Nanobody variants against a HigA family addiction module antidote protein from Alphaproteobacteria

Target sequence: MTNPLLKGIRPVHPAEILREDVLPALGRPKAEIARLMGISRQTLYDLLNERQPVTAQMALRIGKLTGTTAESWLRMQGRYDMKVAERAMADEIAKIPTLGEAA

Starting nanobody, numbered sequentially along the chain: QWQLVESGGGLVQAGGSLRLSCTASGFLFFIADVAWYRQTAGNEREWVAFIYFRGSTDYAKSVKGRFTISRDNAKNTVYLQMNSLKPEDTAVYYCATSLGIGMEPGKKLYWGQGTPVTVSS

The two are predicted to dock like this:
Amino acid sequence: MTNPLLKGIRPVHPAEILREDVLPALGRPKAEIARLMGISRQTLYDLLNERQPVTAQMALRIGKLTGTTAESWLRMQGRYDMKVAERAMADEIAKIPTLGEAA
Amino acid sequence: QWQLVESGGGLVQAGGSLRLSCTASGFLFFIADVAWYRQTAGNEREWVAFIYFRGSTDYAKSVKGRFTISRDNAKNTVYLQMNSLKPEDTAVYYCATSLGIGMEPGKKLYWGQGTPVTVSS
């Protein structure tokens, strides 16, 4: 039986989880959250509004703040970026050959 | 640091009901996915029920329709309501989390101490 804590669901942007679920549940002013994370308020707003991605460094800050694994935040960002890129670049990637394929 | 504590286990007659509780320490609980597992002697832990932090649920086939998982985030507690209990439901029940978010779980499961449930004929 598959472990349900590992079951696949739709990709979600990590900022959506932060904005819609984490920050509302913490119930603290954004200025305080930013201070606790060691980032500027502007950096926090950019993160929440998807104007900057969750980097490894940011994933570590988020993971520590929430008690969740930092790697899960980073993988979530990567999975989302891959889906967006696949759709945006489908025609361009189709033109790239796979080396070693037989004709 | 997360701590999970199960309670509510005991002895009950077949056909009866119990409600198990899993209480977490820490405010991060409201963003955690939580599952109930059970274990009989000499066997691996068997998944029973799952609740997503946004509230959707899923159940093992053997308990669907009889067990209900729910959460009360204000109390940092997840419940397992067990109805129509059968002798084969006898096990130690554990709650667990990976501390991961959504489809990106953590690298390991964190377990409570377990609460024993015995269903007599």
């Amino acid at each position: 039986m598959t472990n349900p804590l590992l079951k696949g669901i739709r990709p979600v942007h990590p900022a959506e989880i932060l904005r819609e679920d984490v920050l509302p549940a913490l119930g603290r002013p954004k200025a305080e959250i930013a201070r606790l994370m060691g980032i500027s308020r502007q950096t926090l707003y950019d993160l929440l509004n998807e104007r900057q991605p969750v980097t490894a460094q940011m994933a570590l800050r988020i993971g520590k703040l929430t008690g969740t694994t930092a790697e899960s935040w980073l993988r979530m960002q990567g999975r989302y970026d891959m889906k967006v890129a696949e759709r945006a670049m489908a025609d361009e990637i189709a033109k790239i050959p796979t080396l070693g394929e037989a004709a | 640091q997360w701590q999970l504590v199960e309670s509510g286990g005991g002895l009950v007659q077949a056909g009866g009901s119990l409600r198990l509780s899993c209480t977490a320490s820490g405010f991060l609980f409201f963003i955690a996915d939580v599952a109930w597992y059970r274990q009989t002697a000499g066997n691996e832990r068997e998944w029973v029920a799952f609740i997503y932090f946004r509230g959707s649920t899923d159940y093992a086939k053997s308990v669907k329709g009889r067990f209900t998982i729910s959460r009360d985030n204000a109390k940092n507690t997840v419940y397992l309501q067990m109805n129509s209990l059968k002798p084969e439901d006898t096990a130690v029940y554990y709650c667990a989390t990976s501390l991961g978010i959504g489809m990106e779980p953590g690298k390991k499961l964190y377990w409570g101490q377990g609460t024993p449930v015995t269903v007599s004929s």

All structures and binding effects described here came from computation, not from measurement.

1. The variant carrying Leu28 to Thr, Val34 to Thr and Phe50 to Asn, modelled with the target, was seemingly a weaker binder than the starting nanobody. All three substitutions, two in CDR1 and one in CDR2, exchanged a hydrophobic side chain for a polar one. Neither design could be placed reliably on the target, so contacts offered no explanation. The start remained the parent sequence.

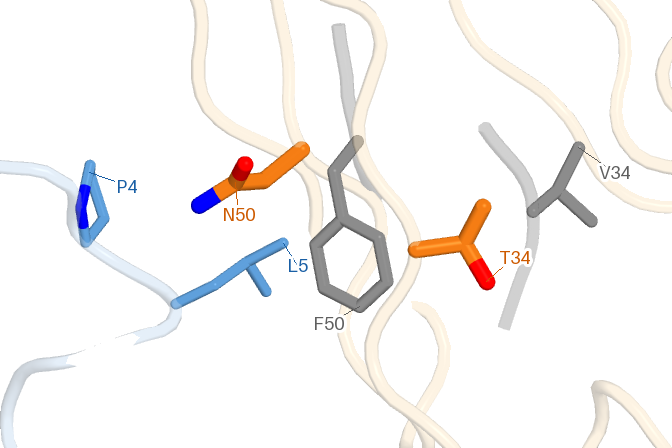
Phe50 to Asn and Val34 to Thr, with old side chains in gray, new ones in orange, and target Pro4 and Leu5 in blue. Dashes in these pictures mark polar contacts in a single prediction; only those that persist from model to model count as bonds in the text.

2. Phe30 to Leu, Ile101 to Leu and Glu104 to Asp were assessed together, and predicted binding was on par with that of the parent sequence. These conservative changes in CDR1 and CDR3 preserved two hydrophobic side chains and a negative charge. The binding mode stayed uncertain, and the substitutions were not kept.

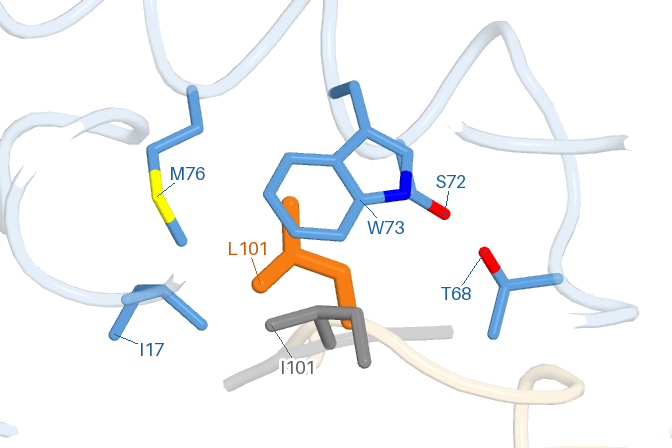
Ile101 to Leu, with target Ile17, Thr68, Ser72, Trp73 and Met76.

3. The predicted consequence of Phe50 to Val, Thr97 to Val and Ile101 to Met was weakened binding. CDR2 lost an aromatic ring, while CDR3 lost a hydroxyl and gained a more flexible side chain. Without a dependable complex for either design, the decline could not be traced to a contact, and the parent sequence stood.

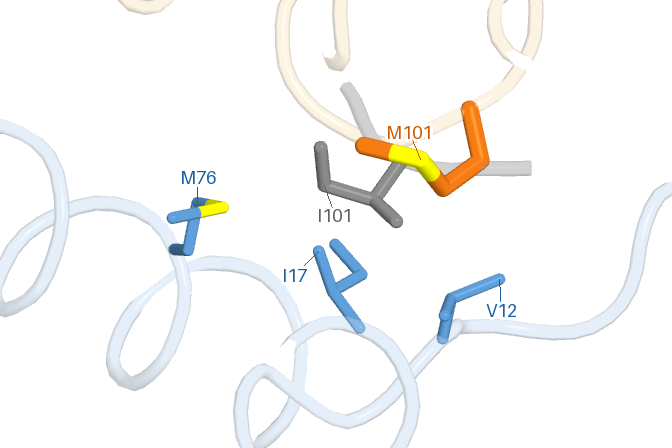
Ile101 to Met, with the old binder laid onto the new pose beside target Val12, Ile17 and Met76.

4. With Gly100 to Asn, the computed affinity for the target rose. The nanobody now took a defined position, in which Asn100 of CDR3 hydrogen-bonded to target Thr69 and rested against target Ser72. A small amide suits these hydroxyl-bearing residues, and replacing glycine may also have steadied the loop. This variant became the parent sequence.

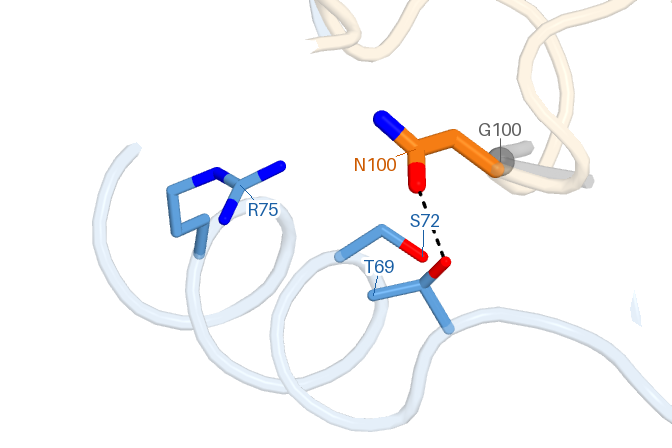
Gly100 to Asn, with target Thr69, Ser72 and Arg75.

5. Phe30 to Ala, Gly102 to Phe and Pro105 to Glu seemed to help binding in the model. In CDR3, Gly102 had only grazed target Ile17 and Met76, whereas Phe102 packed against target Val12 and Met76. Ala30 kept little of the former ring's contact with target Ala25. Pro105 had lain against target Lys7, Gly8 and Arg79, with a backbone hydrogen bond to Arg75, but Glu105 found no lasting partner. Elsewhere, binder Leu28 gained contact with target Val22 and Ala25, and binder Ile31 with target Asp21, while binder Met103 and Glu104 lost packing. Burial of the new ring plausibly contributed, although this step did not isolate it. All three substitutions were carried forward.

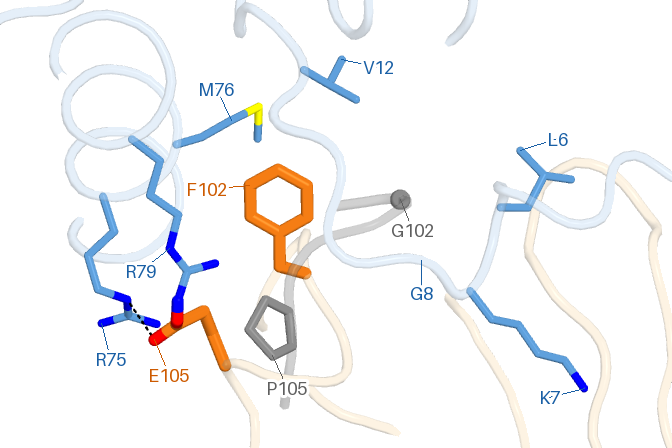
Pro105 to Glu and Gly102 to Phe, with target Lys7, Gly8, Val12, Arg75, Met76 and Arg79.

6. The variant with Ile101 to Leu, Phe102 to Gly and Glu104 to Asp was modelled as a far weaker binder and was set aside. It no longer had a reliable placement. In the parent sequence, Ile101 had packed against target Thr68, Trp73 and Met76, beside the Phe102 ring, while Glu104 only brushed target Arg79. Removing the ring was the most drastic change and a likely cause, though the other two could have contributed.

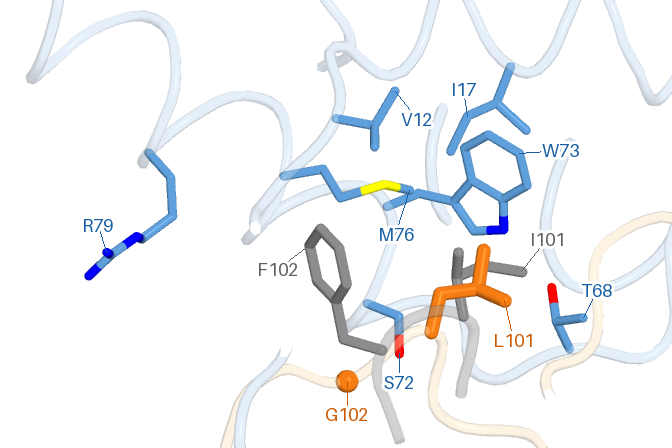
Ile101 to Leu and Phe102 to Gly, with target Val12, Ile17, Thr68, Trp73 and Met76.

7. Ala30 to Asp was assessed alone, and predicted binding was far weaker than that of the parent sequence. Ala30 had scarcely reached target Ala25, so lost packing hardly explained why the complex became uncertain. A carboxylate may have been unwelcome near a target helix that already carried Glu20 and Asp21. Ala30 was retained.

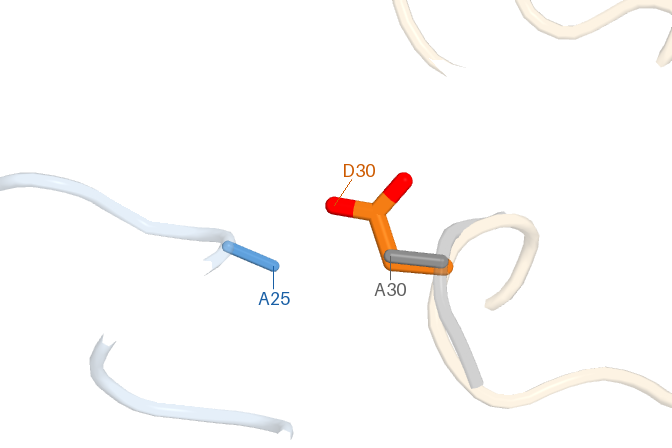
Ala30 to Asp, laid onto the earlier design's pose beside target Ala25.

8. The computed consequence of Gly26 to Asn, Phe50 to Leu and Arg54 to Tyr was greatly weakened binding. Arg54 in CDR2 had formed salt bridges with target Glu16 and Asp21, which a neutral tyrosine could not replace. Gly26 had only skimmed target Gly67, and Phe50 had no consistent partner, so the missing charge was the leading suspect for the loss of a defined pose. None of the three was kept.

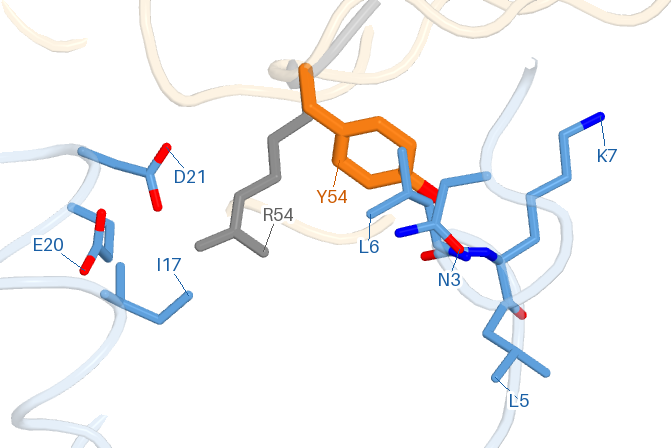
Arg54 to Tyr, laid onto the earlier design's pose with target Leu5, Leu6, Ile17, Glu20 and Asp21.

9. With Arg54 to His, Leu99 to Thr and Glu104 to Ile, predicted affinity fell sharply. No trustworthy complex emerged. Histidine, shorter than arginine and mostly neutral, probably could not sustain the salt bridges. Leu99 had shared a main-chain hydrogen bond with target Thr69, which a β-branched threonine might have disturbed, while Glu104 had little contact to lose. The parent sequence was unchanged.

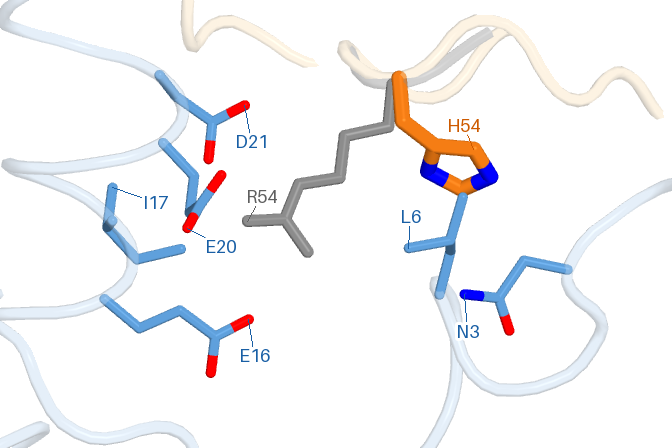
Arg54 to His, laid onto the earlier design's pose with target Glu16, Ile17, Glu20 and Asp21.

10. Arg54 to Gly seemed to hurt modelled binding severely. Removing this one side chain, and its salt bridges to target Glu16 and Asp21, was enough to leave the nanobody without a settled position. That supported the reading that the arginine had mattered in steps 8 and 9, and it stayed in place.

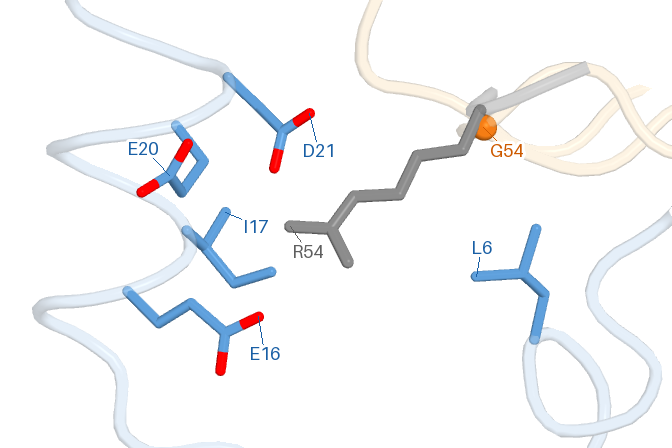
Arg54 to Gly, laid onto the earlier design's pose with target Leu6, Glu16, Ile17, Glu20 and Asp21.

11. The variant combining Ile31 to Asp, Ile101 to Thr and Glu104 to Leu was predicted to be a much weaker binder and was dropped. Its placement was unresolved. Ile31 in CDR1 had sat against target Asp21, Val22 and Thr68, where aspartate would face both a like charge and nonpolar surface. Thr101 offered less hydrophobic bulk to target Trp73 and Met76. Either mismatch could have been costly, but the three changes were not separated.

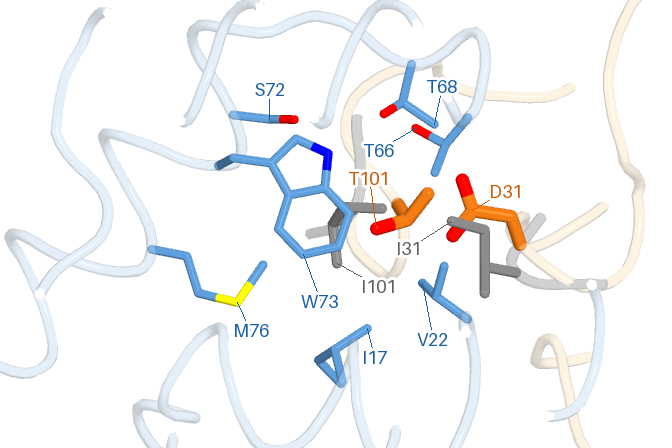
Ile31 to Asp and Ile101 to Thr, laid onto the earlier design's pose with target Val22, Thr66, Thr68, Trp73 and Met76.

12. For Thr57 to Asp, Leu99 to Ser and Ile101 to Phe, computed binding was weaker than that of the parent sequence. Position 57 in CDR2 made no stable contact in either form. Ser99 lost the main-chain bond to target Thr69. Phe101 still packed against target Thr68, Trp73 and Met76, but the backbone hydrogen bond moved from target Ser72 to Arg10. Binder Asn100 traded packing for a hydrogen bond at target Ser72, and binder Phe27 left target Gly67. The ring apparently fitted, so altered backbone pairing may have been the cost. The variant was not kept.

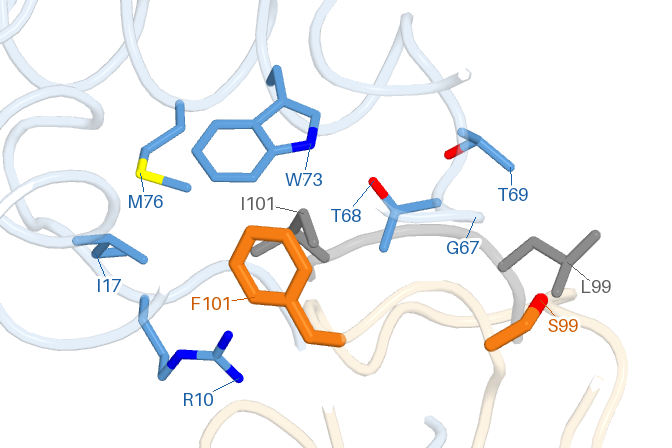
Ile101 to Phe and Leu99 to Ser, with target Arg10, Gly67, Thr68, Thr69, Trp73 and Met76.

13. The predicted consequence of Lys107 to Asp was greatly strengthened binding. Lys107 in CDR3 had made no persistent contact, whereas Asp107 formed a salt bridge with target Arg75. The pose shifted, and binder Phe102 gained packing against target Ile17 and a backbone hydrogen bond to Arg75. Reversing the charge probably turned repulsion from this basic helix into attraction, letting the loop seat more fully. This variant became the parent sequence.

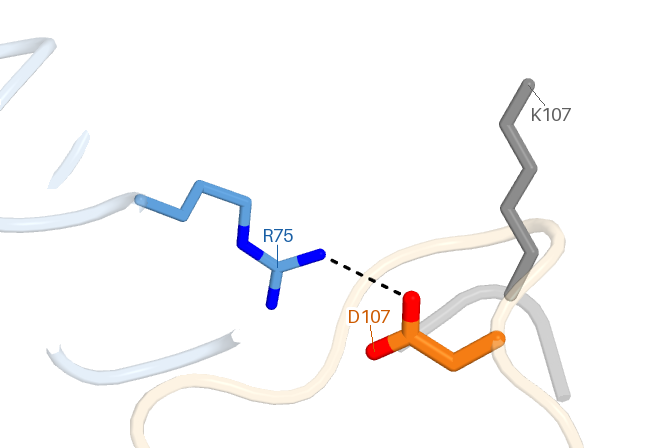
Lys107 to Asp, with target Arg75.

14. With Ile31 to Leu, the expected affinity fell. Ile31 had contacted target Asp21, Val22, Thr66 and Thr68, and leucine kept all of these except Asp21. Since the two side chains match in size and are similarly hydrophobic, the site seemed sensitive to where the chain branched. Ile31 was retained.

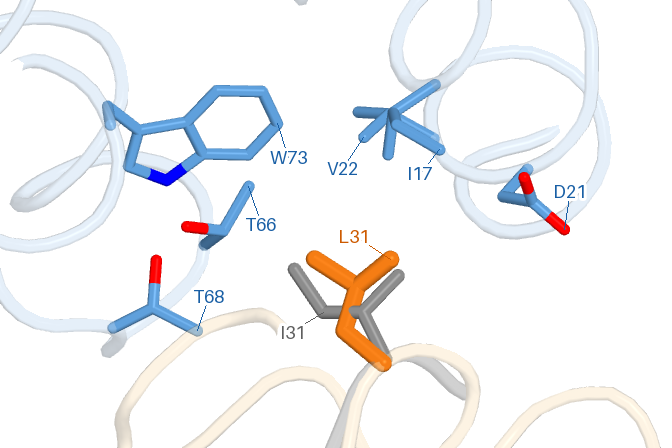
Ile31 to Leu, with target Asp21, Val22, Thr66 and Thr68.

15. Leu28 to Trp appeared to hurt predicted binding badly. Leu28 in CDR1 had nestled among target Val22, Ala25, Leu26 and Thr66, with a main-chain hydrogen bond to Thr66. Tryptophan kept only a glancing contact with Thr66, suggesting that it was too bulky for the site. Binder Phe27 and Ile31 also lost their contacts with target Gly67 and Thr68, respectively. New packing between binder Phe50 and target Pro4 did not compensate, and Leu28 stayed.

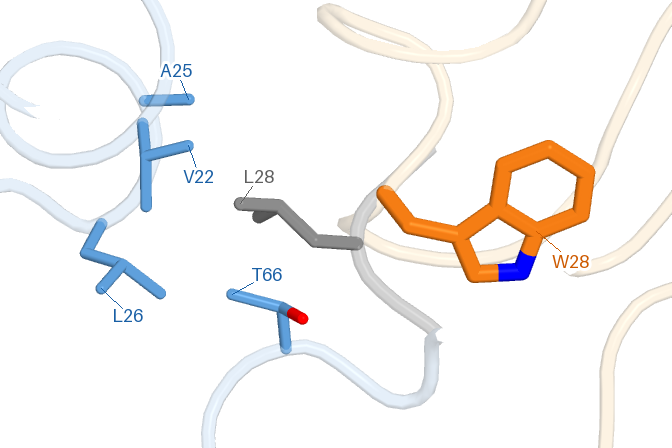
Leu28 to Trp, with target Val22, Ala25, Leu26 and Thr66.

16. The variant bearing Ser98 to Glu, Ile101 to Leu and Phe102 to Leu, modelled in the complex, was seemingly a far weaker binder. The nanobody moved on the target. Position 98 made only marginal contact before and after, and Leu101 still engaged target Ser72, Trp73 and Met76. Phe102 had spanned target Leu5, Val12, Ile17 and Met76, but Leu102 reached only Met76 and lost the backbone bond to target Arg75. As in step 6, this suggested a need for the broad ring without isolating it. The substitutions were discarded.

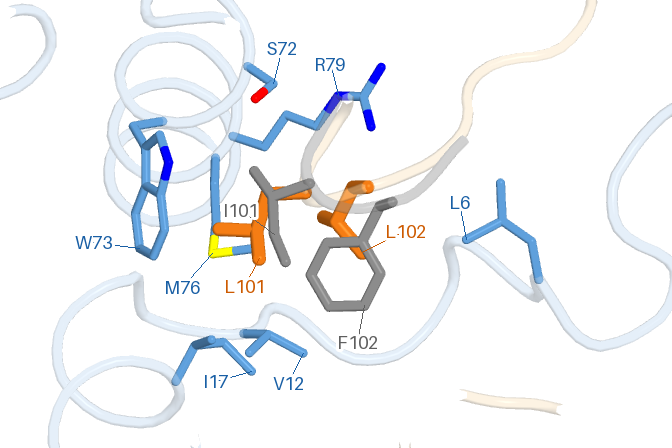
Ile101 to Leu and Phe102 to Leu, with target Val12, Ile17, Ser72, Trp73 and Met76.

17. When Phe53 to His, Asn100 to Leu and Met103 to Thr were assessed, predicted binding was far below that of the parent sequence. Phe53 in CDR2 had covered target Ile17 and Asp21, whereas histidine only hydrogen-bonded to Asp21. Leu100 lay against target Thr69 and Ser72 without the asparagine's hydrogen bond, and Thr103 met target Leu5 and Leu6 instead of Met1. The pose changed, bringing binder Trp47 and Phe50 onto target Pro4 and taking binder Phe102 off target Val12 and Ile17. The penalty may have been spread over several sites, and nothing was carried forward.

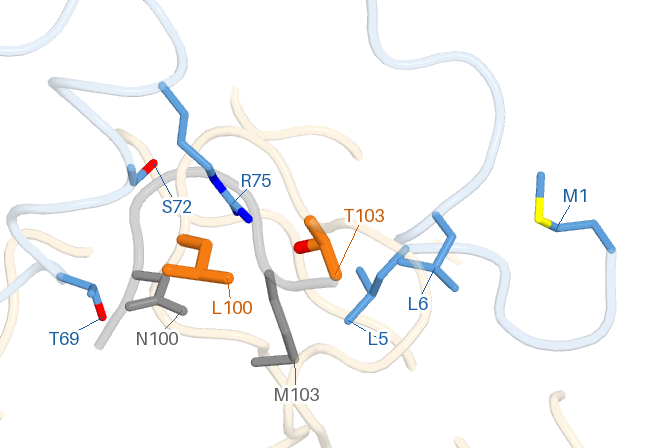
Asn100 to Leu and Met103 to Thr, with target Met1, Leu5, Leu6, Thr69 and Ser72.

18. The computed consequence of Arg54 to Gly, now made alongside Asp107, was greatly weakened binding. Salt bridges to target Glu16, Glu20 and Asp21 gave way to a faint contact with Leu5. Unlike in step 10, a defined complex survived, but binder Ile31 lost target Asp21, Thr66 and Thr68, while binder Tyr52 and Phe53 picked up contacts near the target's N terminus. Arg54 thus seemed to help hold CDR1 in position as well, and it was kept.

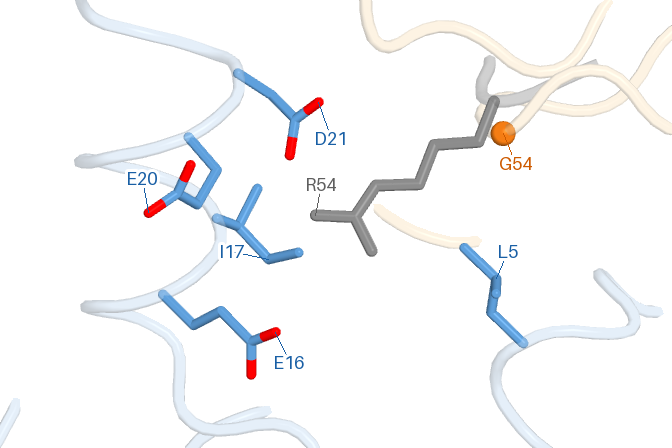
Arg54 to Gly, with target Leu5, Glu16, Ile17, Glu20 and Asp21.

19. With Leu28 to Asp, modelled affinity dropped steeply. Aspartate hardly reached target Ala25 and lost the leucine's other contacts, including the main-chain bond to target Thr66. Binder Phe27 left target Gly67 and binder Ile31 left target Asp21, and added contacts from binder Arg54 and Leu99 did not make up the difference. Together with step 15, this implied that the largely nonpolar site preferred a medium-sized hydrophobic residue. The substitution was rejected.

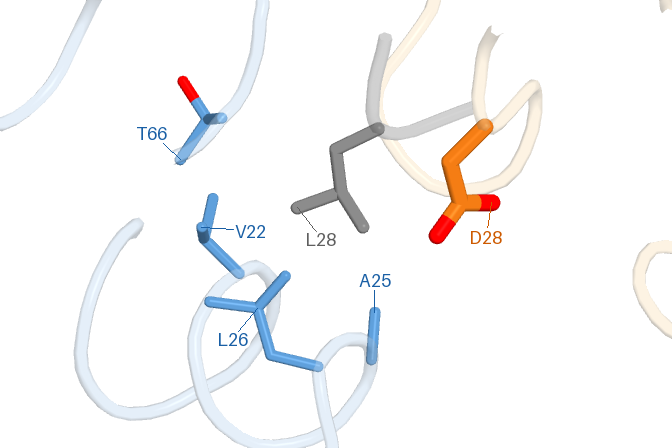
Leu28 to Asp, with target Val22, Ala25, Leu26 and Thr66.

The best design overall was the variant from step 13, predicted to bind far better than the start and with a confidently modelled interface. It carried Phe30 to Ala, Gly100 to Asn, Gly102 to Phe, Pro105 to Glu and Lys107 to Asp.

Final sequence: QWQLVESGGGLVQAGGSLRLSCTASGFLFAIADVAWYRQTAGNEREWVAFIYFRGSTDYAKSVKGRFTISRDNAKNTVYLQMNSLKPEDTAVYYCATSLNIFMEEGDKLYWGQGTPVTVSS

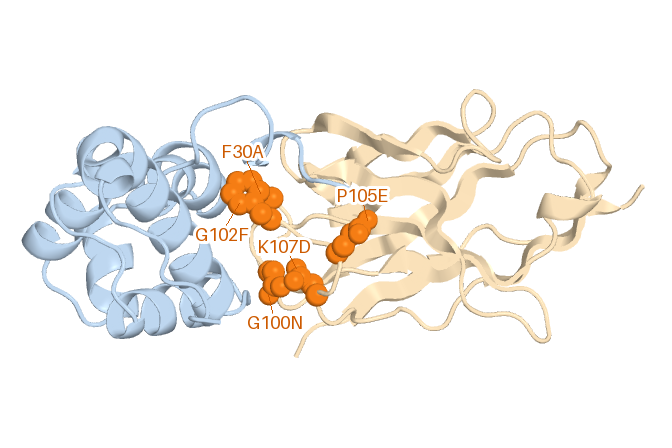
The whole final complex, with the target in pale blue, the binder in pale orange and side chains that differ from the start as orange spheres.

The predictions favored a binder that matched two oppositely charged regions of the target. Binder Arg54 supplied a long, positive side chain to target Glu16, Glu20 and Asp21. On the basic side, binder Asp107 paired with target Arg75, and binder Glu104 with both Arg75 and Arg79.

They also favored closely fitted hydrophobic residues: leucine at binder position 28 against target Val22, Ala25 and Leu26, isoleucine at 31 against target Val22, Thr66 and Thr68, and, on evidence from combined substitutions, phenylalanine at 53 and 102 around target Ile17, with isoleucine at 101 against target Trp73 and Met76. Hydrogen bonds completed the fit, from the binder's Leu28 backbone to target Thr66, and from its Leu99 backbone and Asn100 to target Thr69.

The changes to avoid, by these predictions, were removing Arg54, keeping lysine at 107, putting aspartate at 28 or 30, enlarging 28 to tryptophan and altering the branching at 31. Shrinking Phe102 also looked unfavorable, although it was only ever tried together with other substitutions.